Fitting a nanobody to a CENP-V/GFA domain protein

How can a few loops satisfy a surface where acidic and basic groups lie among aromatic rings and exposed backbone? Charges need partners, rings need cover, and every side chain needs room. That is the problem posed by this site on a CENP-V/GFA domain-containing protein from Sphingomonadales. All structures and changes in binding here come from computer prediction, and none is measured.

The target sequence is: MGLVIAAGETREGGCHCGAVRFSFTVPEGAIIRRCNCTICAMKGVVMLDVPMASLKITRGEDALTLYTFGSGQAKHRFCSRCGIHTFHQLRSEPDHYGVNLACVDGVSIYELAQVPVFNGQRHPGDGNAYEYTGVLRFAPIKP

The starting nanobody is: EVQLVESGGGVVQPGGSLRLSCVASRIAVSTLVMAWYRQTPGNQRDWLATILPSGRTYYADSVKGRFTVSRDNAKNTVYLQMNSLRPEDTALYYCRDLIYNYWGQGTLVTVSS

Computed backbone of the complex, before any changes:
């Protein structure tokens, strides 16, 4: 069964404990990916890229903790109560968020047949190619 | 599966211009991360440019200011406009879909007097 998310749809999501809630509109050409840079790898995130203008925090803006490092361009938002990463401002597209797809209501990331892995270790913001390094594939165990 | 077909290659004098086309089938280019590469014999394919679904573009330093990537969603086509061509731009040029990792067959560009 495929992932149920369609362009133009308004979707809602949030952290695990419910302190943070948000909504956004799924863009045409929504990119779903992982990134091999250390922060994204350590978060374990499968992200959905959305325009910043379409994302609204509907609960708990004061419960979001901001984490930045290095240049400070990427702005990572975690729920201060449960620690769940919700979304971050993308370095590759500063007017977009990478939303933690697992936080989106009704989504199971394990229904994705494949997830491309963006090469964030050699990021285009550092003068490197905009490239992917591989694809993670889900192989269901057959009954 | 996605099919990508490049066209527009040819022979051009130094300083000239060419526009390459990459027509996609079975998927809308508006949903893809599309890139251009080139290859000379005996070498790896070199990345040149990328266009995102948002329209944001990235360029290799070697072509920045001379090459422009663009997209026409109605024609399901990605373009590479190449200006101020130099003999070192002689190569086989490929388009590539970075989401599903499909490559076109390539189109040859020769820059020579």
């Amino acid at each position: 069964m495929g992932l149920v998310i369609a362009a133009g749809e308004t979707r809602e999501g949030g952290c695990h404990c419910g302190a943070v809630r948000f909504s956004f509109t799924v863009p045409e050409g929504a990119i779903i990916r992982r990134c091999n840079c250390t922060i994204c790898a350590m978060k374990g995130v499968v992200m959905l890229d959305v325009p910043m203008a379409s994302l609204k925090i509907t609960r708990g803006e004061d419960a979001l903790t901001l984490y930045t490092f290095g240049s400070g361009q990427a702005k990572h938002r975690f729920c201060s109560r449960c620690g769940i990463h919700t979304f971050h401002q993308l370095r590759s597209e500063p007017d977009h968020y990478g939303v933690n797809l697992a936080c989106v209501d009704g989504v199971s990331i394990y229904e994705l047949a494949q997830v491309p892995v963006f090469n964030g270790q050699r990021h285009p913001g550092d003068g490197n190619a905009y490239e992917y390094t591989g694809v993670l594939r889900f192989a269901p165990i057959k009954p | 599966e996605v099919q990508l077909v490049e066209s527009g290659g040819g022979v051009v004098q130094p300083g000239g211009s060419l526009r390459l086309s990459c027509v996609a089938s079975r998927i809308a280019v508006s949903t893809l991360v599309m890139a251009w590469y080139r290859q000379t014999p005996g070498n790896q394919r070199d990345w040149l440019a990328t266009i995102l679904p948002s329209g944001r573009t990235y360029y290799a330093d070697s072509v920045k200011g001379r090459f422009t990537v663009s997209r026409d969603n109605a024609k399901n086509t990605v373009y590479l406009q190449m200006n101020s061509l130099r003999p070192e731009d002689t190569a086989l040029y490929y388009c590539r879909d970075l989401i599903y990792n499909y490559w076109g067959q390539g189109t040859l560009v020769t820059v020579s007097s």

Numbering runs sequentially along each chain, without an antibody scheme. Each trial makes one swap in the nanobody and compares it with the reference, the best design so far, beginning with the starting sequence.

What does S54->N do in CDR2? Predicted binding is reduced. The serine donates a hydrogen bond to target E93, whereas the longer asparagine only grazes target E28, G29, E93 and H96. Nearby packing also shifts, but losing that bond is the likeliest cost. The serine stays.

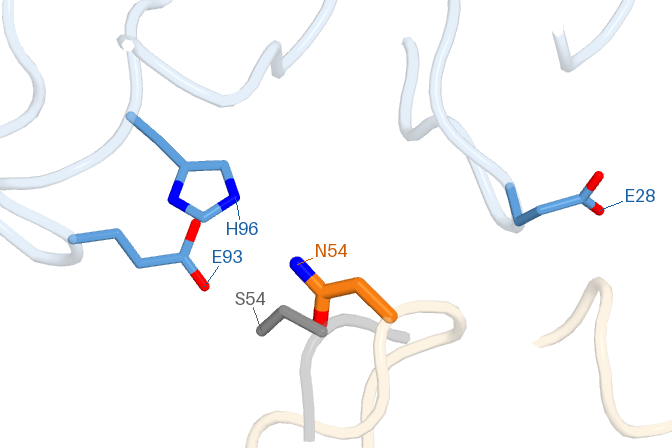
S54->N beside target E28, E93 and H96, with the old side chain gray, the new one orange and target residues blue. Throughout, dashed lines are the polar contacts of just the one model drawn; some don't hold up in repeat predictions, and the text doesn't count them.

How does the neighboring CDR2 swap P53->T fare? The variant is expected to be a much weaker binder. Proline rests against target G29 and I31, while the threonine variant has no reliable placement. Proline's ring restricts the backbone, so this version of the loop may depend on that stiffness.

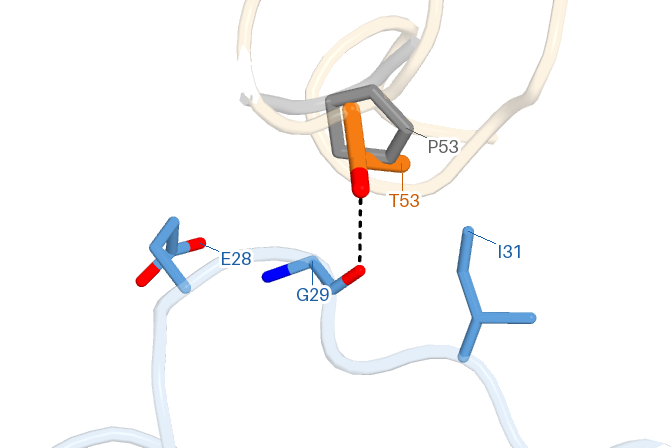
P53->T with target E28, G29 and I31.

What follows from T50->I, at the start of CDR2? Predicted binding is greatly reduced. Threonine lies against target Y130, and with isoleucine the complex becomes uncertain. Both side chains are branched, so the added bulk or the missing hydroxyl is the probable cause.

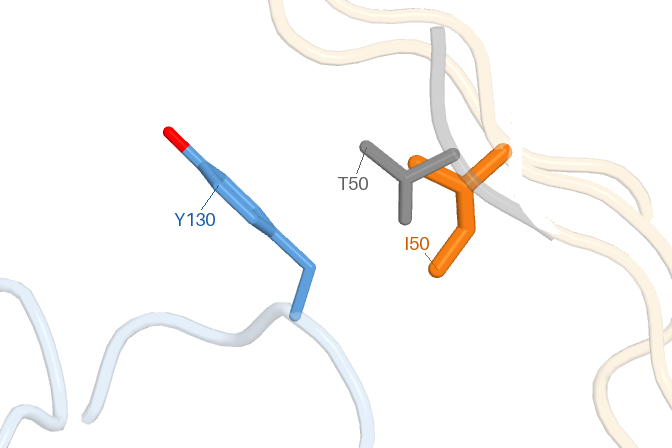
T50->I with target Y130.

And P53->F, which puts an aromatic ring in CDR2? A far weaker binder is expected. Proline's fit against target G29 and I31 gives way to no dependable arrangement. Phenylalanine frees the backbone and needs much more room, and either could be responsible.

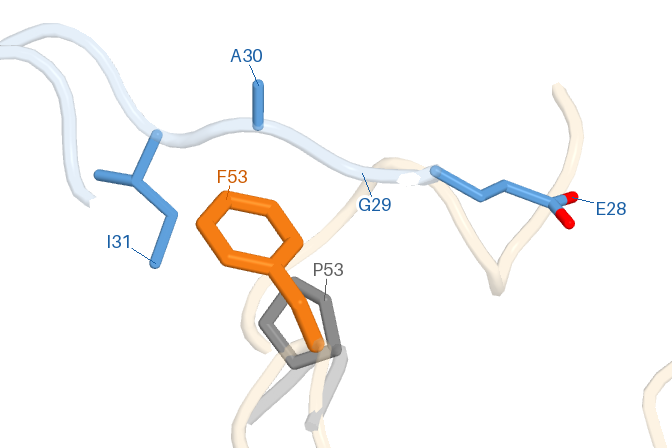
P53->F laid onto the earlier design's pose, with target E28, G29, A30 and I31.

What about S54->T, which keeps the hydroxyl? Predicted binding is reduced. Threonine could in principle reproduce serine's bond to target E93, but the variant cannot be placed with confidence. Its extra methyl may hinder the geometry that bond needs.

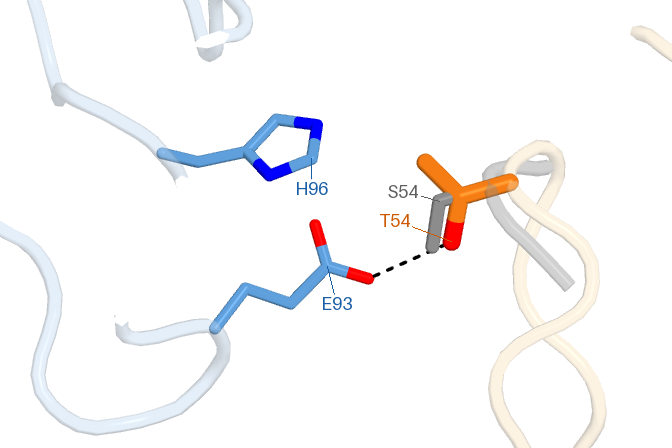
S54->T with target E93 and H96.

How does L52->F perform in CDR2? It is expected to make a much weaker binder. Leucine nestles against target E93 and Y130. Phenylalanine might stack with a tyrosine, yet no trustworthy complex emerges, suggesting that a broad, rigid ring does not fit here.

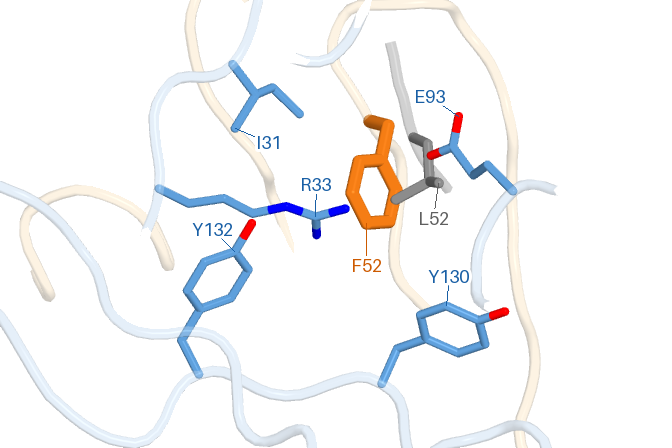
L52->F with target I31, R33, E93, Y130 and Y132.

In CDR1, what is the effect of S30->D? Predicted binding is reduced. Serine hydrogen-bonds to target E28, while aspartate merely brushes target G29. An acid presumably makes a poor partner for another acid, and a new contact between binder Y58 and target S92 does not compensate. The starting design remains the reference.

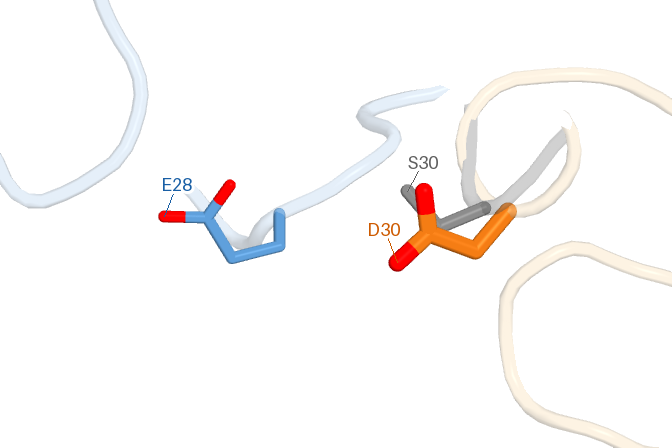
S30->D with target E28.

What happens with L52->T? Predicted binding is essentially unchanged. Threonine keeps leucine's contacts with target E93 and Y130 and adds a hydrogen bond to E93. That bond may just offset the smaller nonpolar surface. The position evidently tolerates a polar group, but the reference keeps leucine.

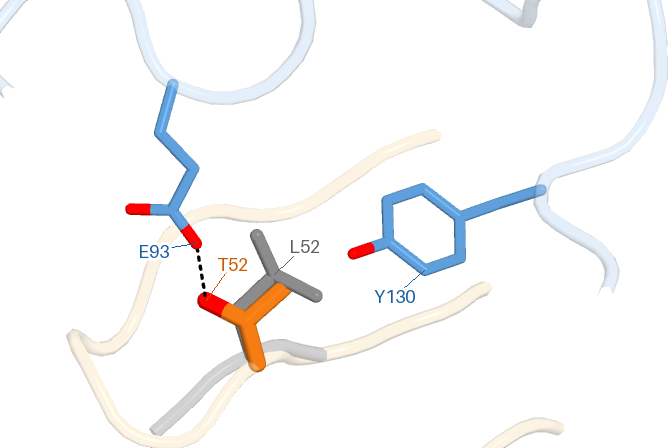
L52->T with target E93 and Y130.

How does a charge fare there, in L52->E? The variant is expected to be a stronger binder. Where leucine touches target E93 and Y130, glutamate lies against I31 and Y130 and hydrogen-bonds to the latter. Binder R56 also gains salt bridges to target D49 and E93.

Some contacts go: binder T31 leaves target G29, binder S54 loses its bond to target E93, and binder Y58 loses its bond to the backbone of target S92. The new polar pairings seem to outweigh these losses, and L52->E enters the reference.

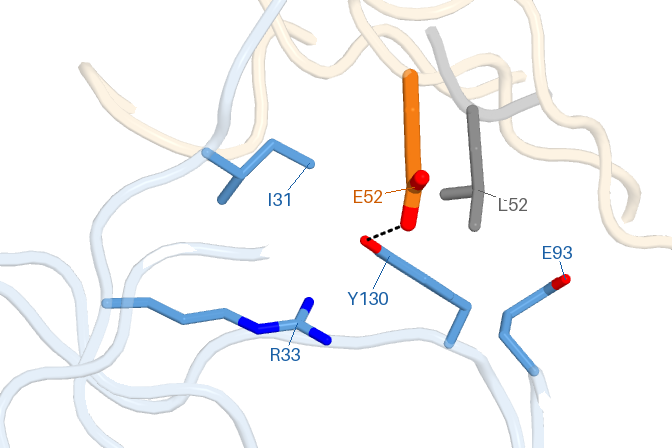
L52->E with target I31, R33, E93 and Y130.

Turning to CDR3, what does Y100->H do? Predicted binding is improved. Tyrosine both packs against target Q114 and hydrogen-bonds to it, whereas the smaller histidine hardly reaches it. The contacts do not explain the gain. The reference now carries L52->E + Y100->H.

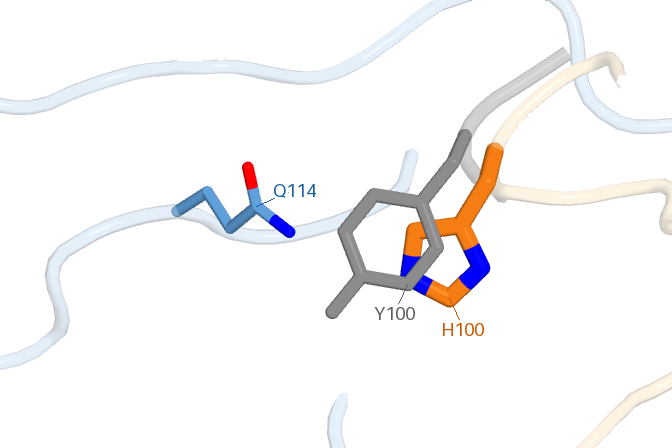
Y100->H with target Q114.

And next door, I99->N? Predicted binding is sharply reduced. Isoleucine covers target P116 and Y132, while asparagine makes no lasting contact with the target. Small packing gains in CDR1 and CDR2 do not make up for it. Those two rings probably need a hydrophobic partner, which an amide cannot supply.

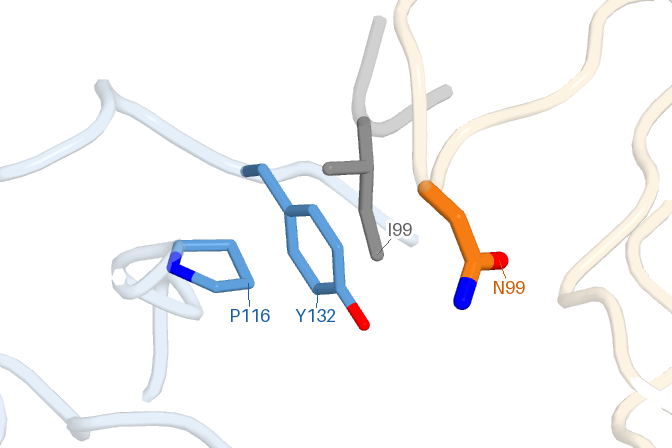
I99->N with target P116 and Y132.

What comes of T50->F? The result is expected to be a far weaker binder. Threonine's contact with target Y130 is replaced by an unreliable placement. Together with the isoleucine result, this suggests little spare room beside the tyrosine.

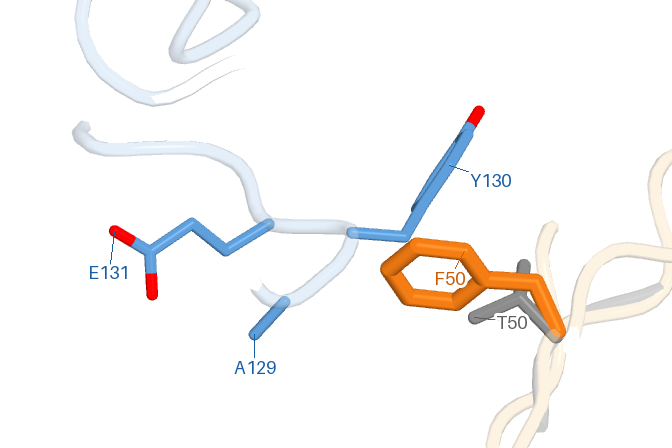
T50->F laid onto the earlier design's pose, with target A129, Y130 and E131.

What if the side chain at 52 is removed, by E52->G? Predicted binding is greatly reduced. Glutamate sits near the like-charged target D49, but it also packs against target I31 and Y130 and bonds to Y130. Glycine offers neither interaction and loosens the loop, which may be why no convincing complex forms.

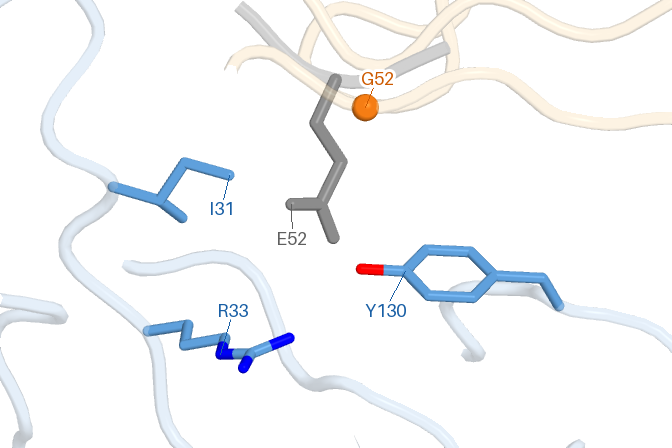
E52->G with target I31, R33 and Y130.

How does T50->D compare? Again a much weaker binder is expected, and its placement is uncertain. Aspartate is close to threonine in size, but would put a charge where threonine touches target Y130. All three replacements point to a spot suited to a small, uncharged side chain.

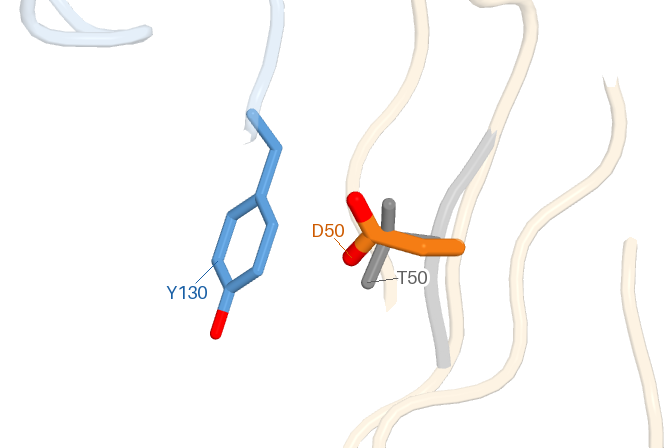
T50->D laid onto the earlier design's pose, with target Y130.

What does M34->L do in CDR1? Predicted binding is about the same. Neither methionine nor leucine holds a contact with the target, so exchanging one hydrophobic residue for another plausibly leaves the interface alone. Methionine is retained.

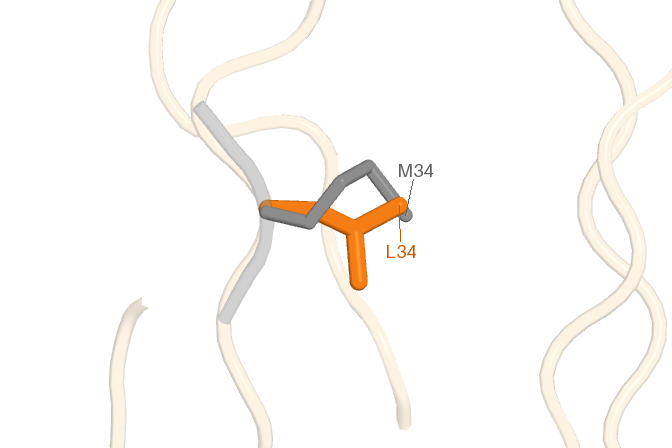
M34->L, with no target residue close enough to draw.

What does S54->N do on the present reference? This time predicted binding is improved. Serine now only skims target E28 and G29. With asparagine, the backbone at 54 hydrogen-bonds to the backbone of target G29, and binder Y58 packs against target P124.

The first trial gave up a bond to target E93, but that bond disappeared with L52->E, so the swap probably costs less now. Since the new bond joins two backbones, asparagine may help by shaping the turn. The reference becomes L52->E + S54->N + Y100->H.

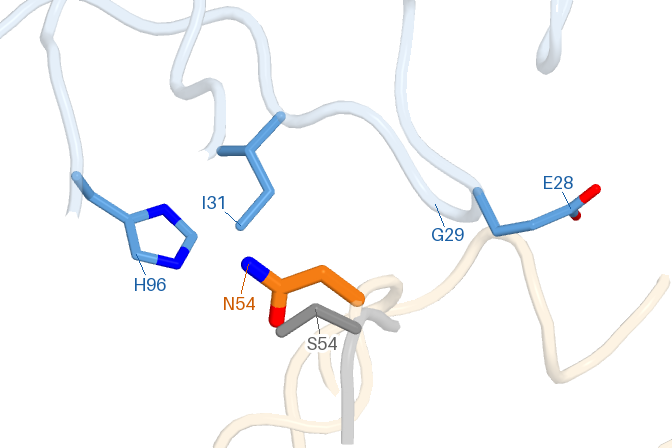
S54->N with target E28, G29, I31 and H96.

And P53->T in this setting? Predicted binding is roughly unchanged. Threonine loses proline's contact with target I31, but still touches G29 and bonds to its backbone. Binder Y37, T50 and E52 gain hydrogen bonds to target E131, the Y130 backbone and Y132, respectively. Meanwhile binder V33 leaves target Y130 and binder Y58 leaves target P124. Gains and losses appear to cancel, so the altered loop seems less dependent on proline than the original. The reference keeps it nonetheless.

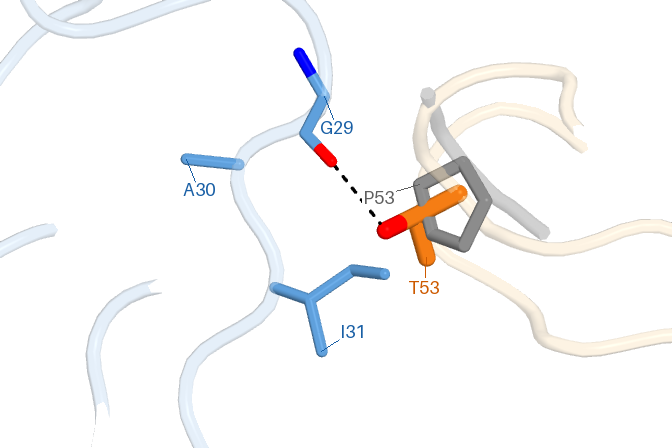
P53->T with target G29, A30 and I31.

The best design overall carries L52->E + S54->N + Y100->H. It has a confidently modelled interface and is expected to be a much stronger binder than the starting nanobody.

Its sequence is: EVQLVESGGGVVQPGGSLRLSCVASRIAVSTLVMAWYRQTPGNQRDWLATIEPNGRTYYADSVKGRFTVSRDNAKNTVYLQMNSLRPEDTALYYCRDLIHNYWGQGTLVTVSS

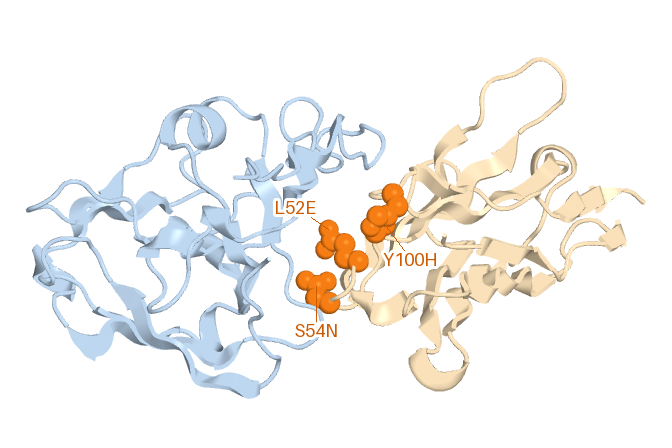
The whole final complex, with the target pale blue, the binder pale orange and side chains that differ from the start as orange spheres.

For this target, the predictions favor surrounding its Y130 with binder V33, W47, T50, E52, Y58 and L98, while hydrophobic binder I99 covers target P116 and Y132. Position 50 is best left as a small, neutral threonine. Position 52 does best with glutamate, which bonds to target Y130 and, in the final model, forms a salt bridge with target R33. Binder R56 supplies the opposite charge for target D49, despite lying near target R33.

Proline at 53 is the safest partner for target G29 and I31. Asparagine at 54 is favored only in the design already carrying E52 and H100, and histidine is preferred to tyrosine at 100 for reasons that remain unclear. The predictions argue against bulk or an acid at 50, phenylalanine at 52 or 53, glycine at 52, an acid at 30 near target E28, and a polar amide at 99.